Student: The target is hemerythrin from Brachyspira: MTIVNDEKYIVWKDTFNTGYKRIDEQHEKFVGMLNRLYDINADKDLSNPKIRQEFNSVLKDTIDYMVYHFRTEEDIMKAINYKNIAKHSSKHRDFSNKIFDEVKNYTANNYIDIVSLITYLRNWLFNHILIEDKAFVYELKAILKKTDN

The starting design is a 65-residue minibinder: QKFLDSKDMSNELILDFIFFRLEKYKEDIANGNYGSENGKSQTPEDVWKAYEKTPKGKAYLRSRQ

Predicted complex (target, then binder):
Amino acid sequence: MTIVNDEKYIVWKDTFNTGYKRIDEQHEKFVGMLNRLYDINADKDLSNPKIRQEFNSVLKDTIDYMVYHFRTEEDIMKAINYKNIAKHSSKHRDFSNKIFDEVKNYTANNYIDIVSLITYLRNWLFNHILIEDKAFVYELKAILKKTDN
Amino acid sequence: QKFLDSKDMSNELILDFIFFRLEKYKEDIANGNYGSENGKSQTPEDVWKAYEKTPKGKAYLRSRQ
């Protein structure tokens, strides 16, 4: 039960780590951005135009970083000739399509859909990290072990 | 480079940039163009420079003169 809480929206846990530092750092930064979006919505009045601009600015930064992160993963997947790069990248594209639609709804209707947007970002991220990102990093780490040893 | 700081951007420009960012990425993946152009990761600044070359980006820059 949480009537009033100071907890972060997403608490980073070791189980989220893939084991590859660059990817793990990017995931943790993305979580921080989601927490910031949640905090602005929870702590401030988004009917205020200045607060709404703050939210939109952080949203822009979050989406910028998300795409940058996707391209980072794809660069790594290309470098190791990852056999499932098309399947993995199609999940990035599917997510990008959904986020496009959610942002469009947010702009057209009002920010009452903000909770839906933030919730979708969080849920997708967890599923993606725990399944898709761990799978490709497992293969990456196996390759790096061979070259480091 | 105050112009590139999203804190100073109008809401309309911020959202248009988001759509531009997502559409470009979606198109690249649909065409099998994975990762960064020429092996370099695109920073937010690089993406903004590409946006500024679009008709909407150019119109925005002209309106700010």

How does it sit?

Tutor: Its first helix lies along the target's helices. Binder I18, F19 and L22 cover a patch around target I63, F100 and V103, binder Y25 reaches target E74 and H92, and loops at both ends add contacts. All structures and binding outcomes here come from modeled complexes, not measurements.

Student: With that as the current lead, the first candidate is E23F. Binder E23, in the first helix, only grazes target F100. What happens?

Tutor: Predicted affinity stays about level. The new ring also just brushes F100, so it probably buries little extra surface.

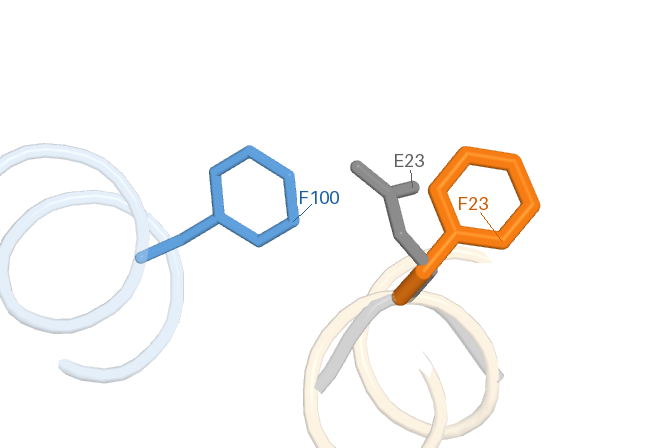
E23F near target F100, with the old side chain gray, the new one orange and target residues blue. Only one of the repeated predictions is pictured each time, with dashes for its possible hydrogen bonds; only those that persist from model to model count as bonds in the text.

Student: What about F19W with K24E? Binder F19 rests on target F100, V103 and K104, while binder K24 sits near the like charge of target R71.

Tutor: Computed binding hardly moves. Tryptophan keeps only F100, and glutamate removes the repulsion but scarcely reaches R71. Gains and losses may cancel, though the pairing hides each mutation's effect.

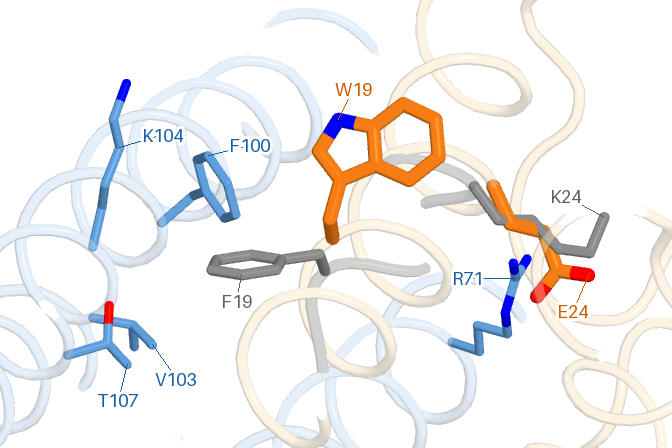
F19W and K24E with target R71, F100, V103 and K104.

Student: Binder I18 nestles among target L59, K60, I63 and V103. How does I18E fare?

Tutor: Predicted affinity falls sharply, and no reliable bound arrangement emerges. Burying a carboxylate in this largely hydrophobic pocket is probably too costly, even with K60 nearby.

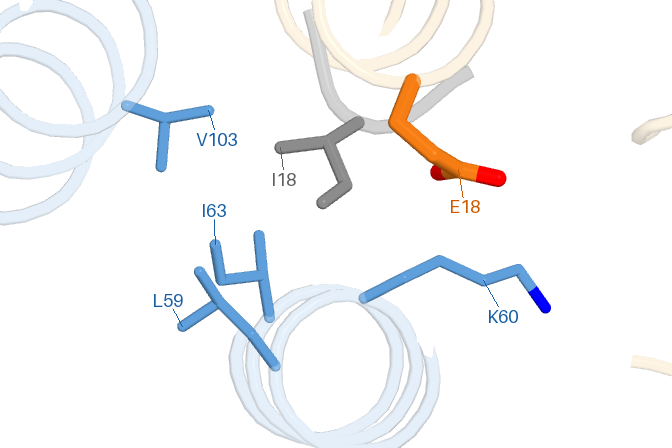
I18E with target L59, K60, I63 and V103.

Student: One turn along, binder L22 touches target I63, S96, I99 and F100. What does L22F do?

Tutor: It leaves computed binding about the same. Phenylalanine keeps those partners and adds target V67, while binder A30 loses target R93. The site seems to accept a larger hydrophobic group without rewarding it.

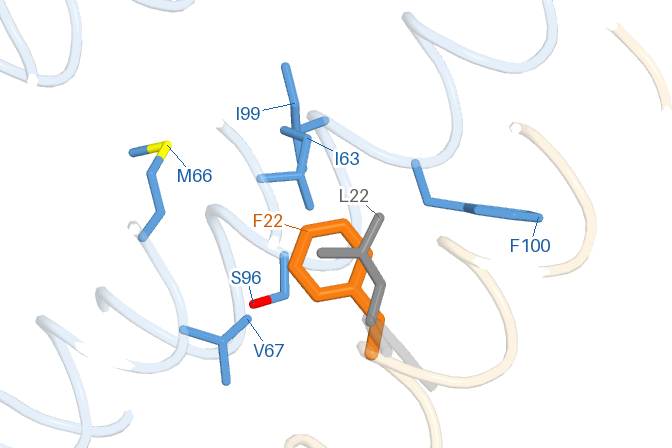
L22F with target I63, V67, S96, I99 and F100.

Student: Binder N11, early in the helix, hydrogen-bonds to target N56. And N11L?

Tutor: Predicted affinity is essentially unchanged. Leucine leans against N56 instead, so packing may make up for the missing bond.

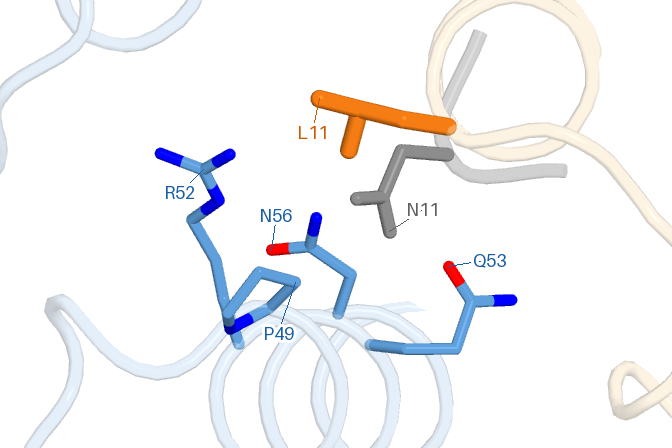
N11L with target R52, Q53 and N56.

Student: The next candidate combines I18R, in the pocket by target L59 and I63, with Y34S. Binder Y34, in a loop, lies against target E74, K78, I85, A86 and S89.

Tutor: Computed binding goes down steeply, and the binder cannot be placed with confidence. Another charge in that pocket is a plausible cause, given I18E, but losing the loop's ring may also contribute.

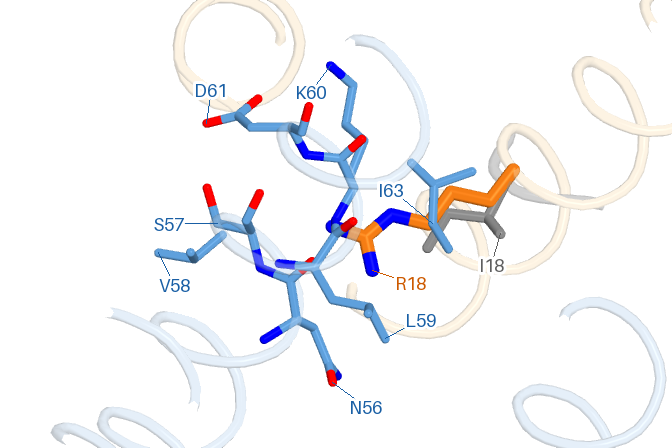
I18R laid onto the earlier design's pose, with target L59, K60 and I63.

Student: How about D8E with A30L? Binder D8, in the opening loop, skims target Q53, and binder A30, late in the helix, touches target R93.

Tutor: There is no real change in predicted affinity. Glutamate finds no lasting partner and leucine still meets R93, so neither appears to add much.

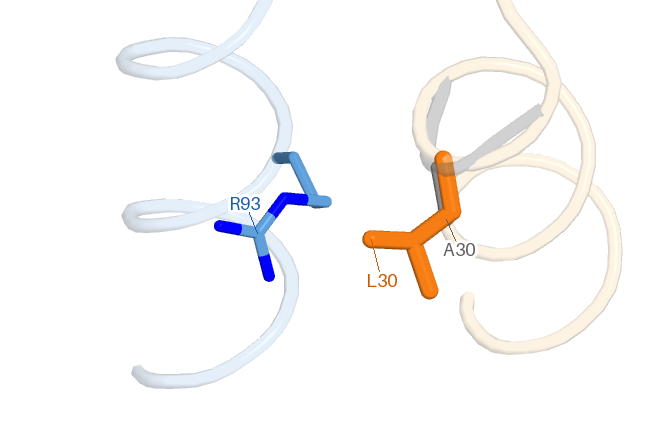
A30L beside target R93.

Student: Now F17W with Y25W. Binder F17 touches target K60 and D64. Binder Y25 contacts target V67, F70, R71 and S96 and hydrogen-bonds to target E74 and H92.

Tutor: Computed binding goes down. Binder W17 keeps the same partners, but W25 loses both hydrogen bonds and its packing against R71 and E74. That suggests the tyrosine hydroxyl suits this partly polar site, although neither mutation is isolated.

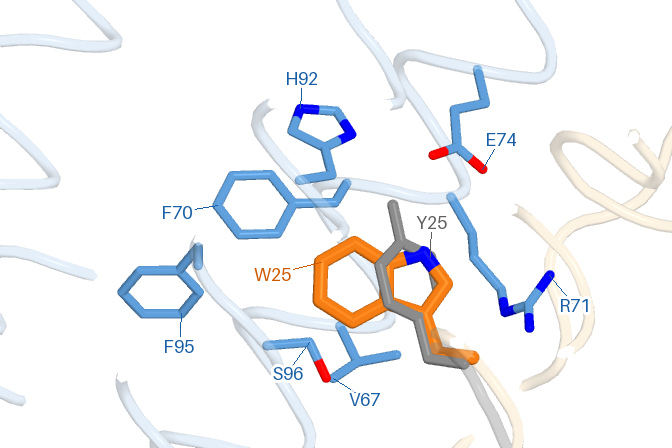
Y25W with target V67, F70, R71, E74 and H92.

Student: Binder S6, in the opening loop, hydrogen-bonds to target S57 and touches target K60. What comes of S6D?

Tutor: Predicted affinity holds steady. Aspartate keeps both contacts and forms a salt bridge with K60, but it also approaches the negative target D61, which may offset the gain.

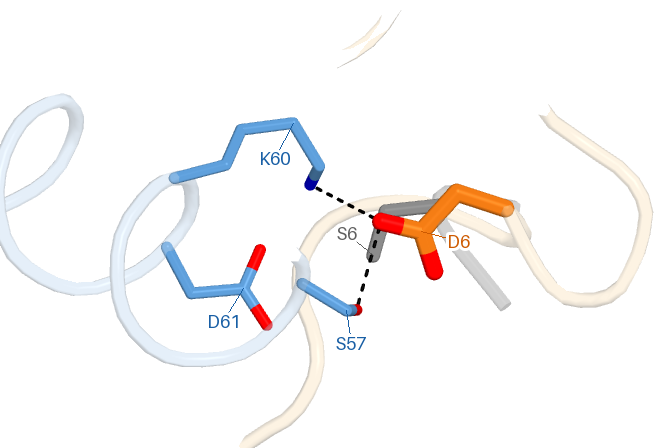
S6D with target S57, K60 and D61.

Student: And L22R with E23H? Binder L22 sits among target I63, S96, I99 and F100, while binder E23 hardly reaches F100.

Tutor: This candidate's predicted affinity falls a long way. Arginine keeps F100 and pairs with target D101 but leaves the other three, and histidine has no stable contact. A salt bridge probably cannot repay the lost hydrophobic packing, though histidine's share is unknown.

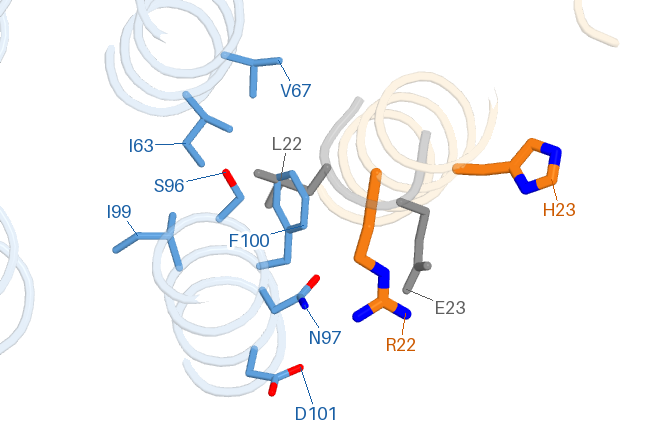
L22R and E23H with target I63, S96, I99, F100 and D101.

Student: Binder I14, in the first helix, lies against target N56 and K60. What about I14Q?

Tutor: Computed binding is much as before. Glutamine shifts to target S57, and binder S6 loses its contacts with S57 and K60. This polar edge apparently does not need a hydrophobic side chain.

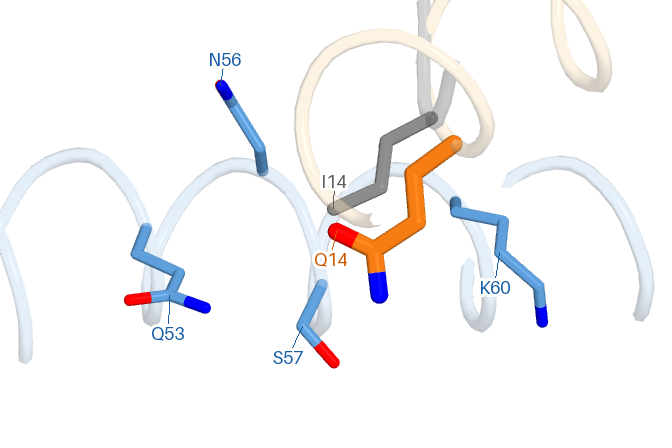
I14Q with target N56, S57 and K60.

Student: Binder K26 runs along target R93, S96 and N97, hydrogen-bonding to N97. Does K26M change things?

Tutor: Predicted affinity barely shifts. Methionine keeps the packing and reaches target F100 but gives up the N97 bond, plausibly an even trade.

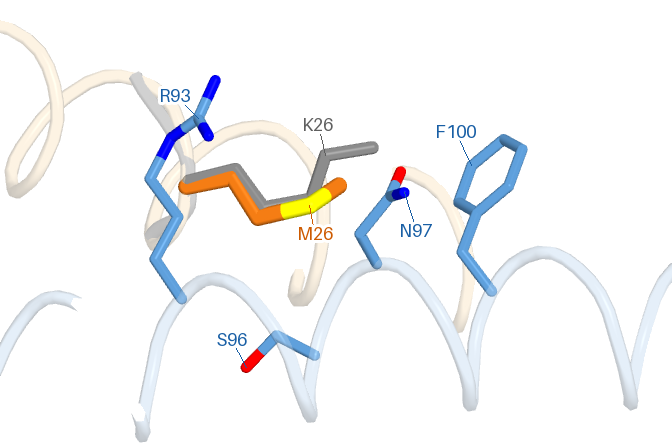
K26M with target R93, S96, N97 and F100.

Student: Back to binder Y34, which covers target E74, K78, I85, A86 and S89. What does Y34F give?

Tutor: About the same computed binding. The ring stops packing against K78, but its other partners and the backbone hydrogen bond to K78 remain. This hydroxyl looks dispensable.

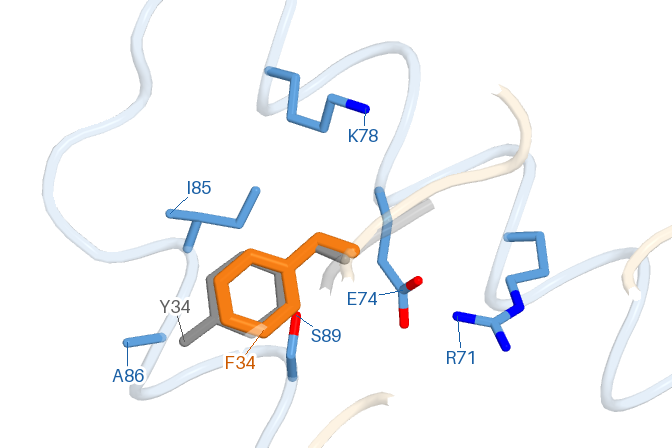
Y34F with target E74, K78, I85, A86 and S89.

Student: Next come F19L and S41A. Binder F19 contacts target F100, V103 and K104, and binder S41, in a loop, brushes target R22 and Y68.

Tutor: Predicted affinity rises, and this candidate becomes the current lead, carrying both mutations forward. Leucine keeps all three partners, alanine has no lasting contact, and binder L15 gains target N56 and Y106. The smaller leucine may let the helix settle better, but either mutation could be responsible.

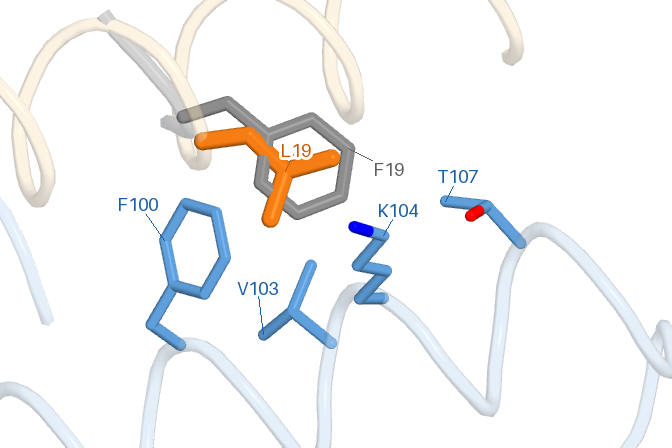
F19L with target F100, V103 and K104.

Student: In the current lead, binder A30 still touches target R93. What about A30Q?

Tutor: Computed binding stays roughly where it is. Glutamine adds a hydrogen bond to R93, while binder R21 loses one to the backbone of target D64. The new bond may be worth little in competition with water.

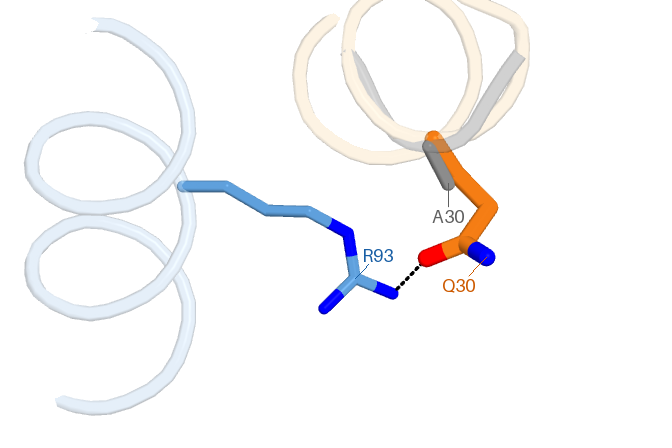
A30Q beside target R93.

Student: How does I18W with K24W do? Binder I18 meets target L59, K60, I63 and V103, and binder K24 now has no regular partner.

Tutor: Predicted affinity falls. Binder W18 lies on target K60 and D64, away from the hydrophobic residues, and W24 finds no lasting contact. Tryptophan is probably too bulky for the pocket, though K24W may share the cost.

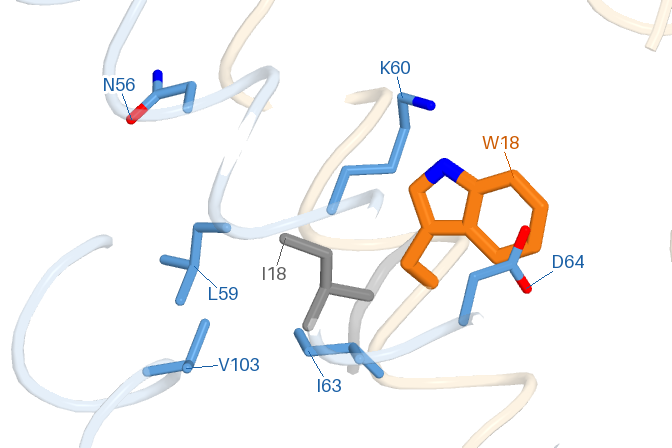
I18W with target L59, K60, I63, D64 and V103.

Student: And K26W, replacing the lysine that lines target R93, S96 and N97?

Tutor: Computed binding shows little difference. Tryptophan rests on R93 and N97, without the S96 contact or the N97 hydrogen bond. Together with K26M, this suggests a tolerant position.

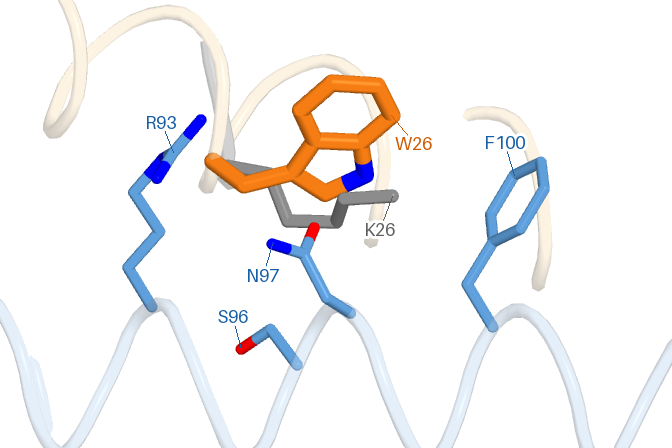
K26W with target R93, S96, N97 and F100.

Student: Binder W48, in the second helix, makes no consistent contact with the target. What happens with W48E?

Tutor: Computed binding goes up, so W48E joins the current lead. Glutamate has no stable target contact either. Elsewhere, binder N33 gains a backbone hydrogen bond to target R71, while binder R21 and A30 lose some contacts. These shifts do not clearly explain the gain, which might come through the binder's own fold.

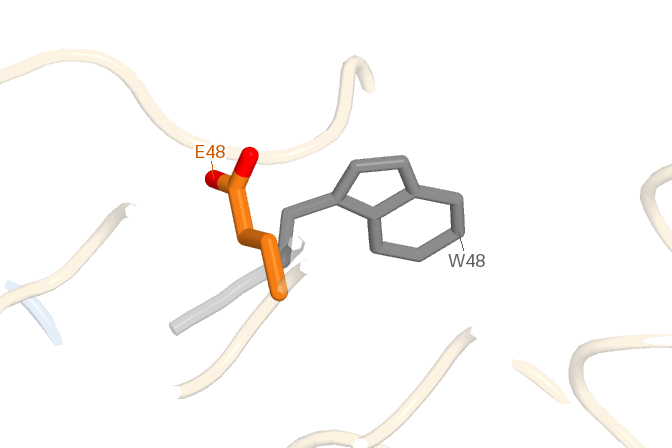
W48E, with no target residue close enough to draw.

Student: What about K24V? That binder lysine, in the first helix, still lacks a regular target partner.

Tutor: Predicted affinity falls. Valine also stays clear of the target, and small contact shifts elsewhere offer no clear explanation. Its branched side chain may suit the helix less well than lysine does.

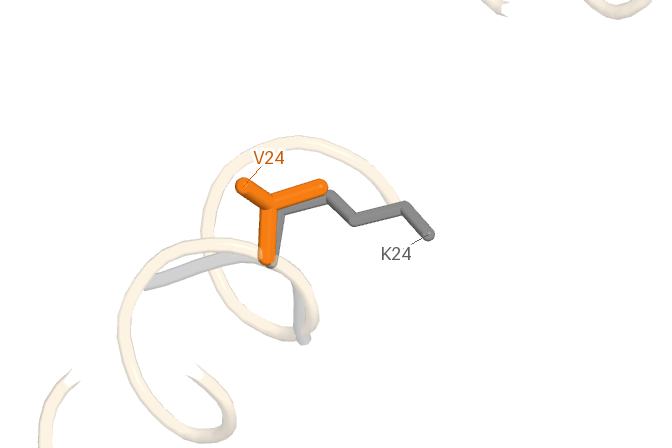
K24V, with no target residue near enough to show.

Student: Which design comes out best overall?

Tutor: The one carrying F19L, S41A and W48E: QKFLDSKDMSNELILDFILFRLEKYKEDIANGNYGSENGKAQTPEDVEKAYEKTPKGKAYLRSRQ

Its predicted affinity is far above the starting design's, and its interface is modeled with confidence.

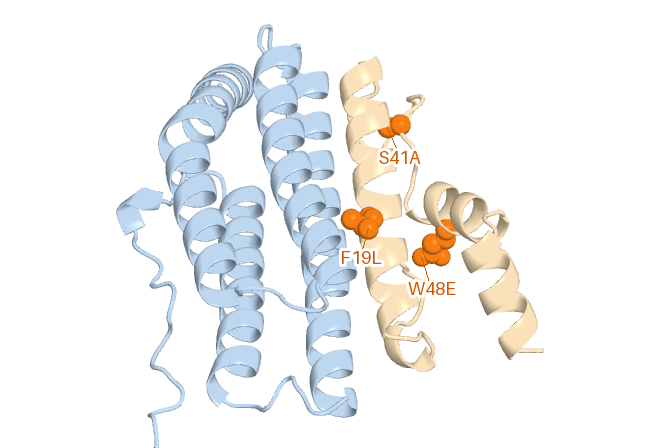
The whole final complex, target pale blue and binder pale orange, with the side chains changed by F19L, S41A and W48E as orange spheres.

Student: So what does this target want from a binder?

Tutor: The predictions favor a helix with a hydrophobic center: isoleucine at binder position 18 against target L59, I63 and V103, leucine or phenylalanine at 22 against target I99 and F100, and leucine or phenylalanine at 19 over target F100 and V103. Tyrosine appears to suit binder position 25, where it bonds to target E74, while either tyrosine or phenylalanine serves at 34. The best design also keeps salt bridges from binder R21 and D28 to target D64 and R71, respectively, though no candidate tests them directly.

They argue against charge at binder position 18 and probably 22, and, less certainly, against tryptophan at 18 or 25. Extra polar contacts at the rim bring little. Positions without target contacts matter too, with glutamate favored over tryptophan at 48, and lysine over valine at 24.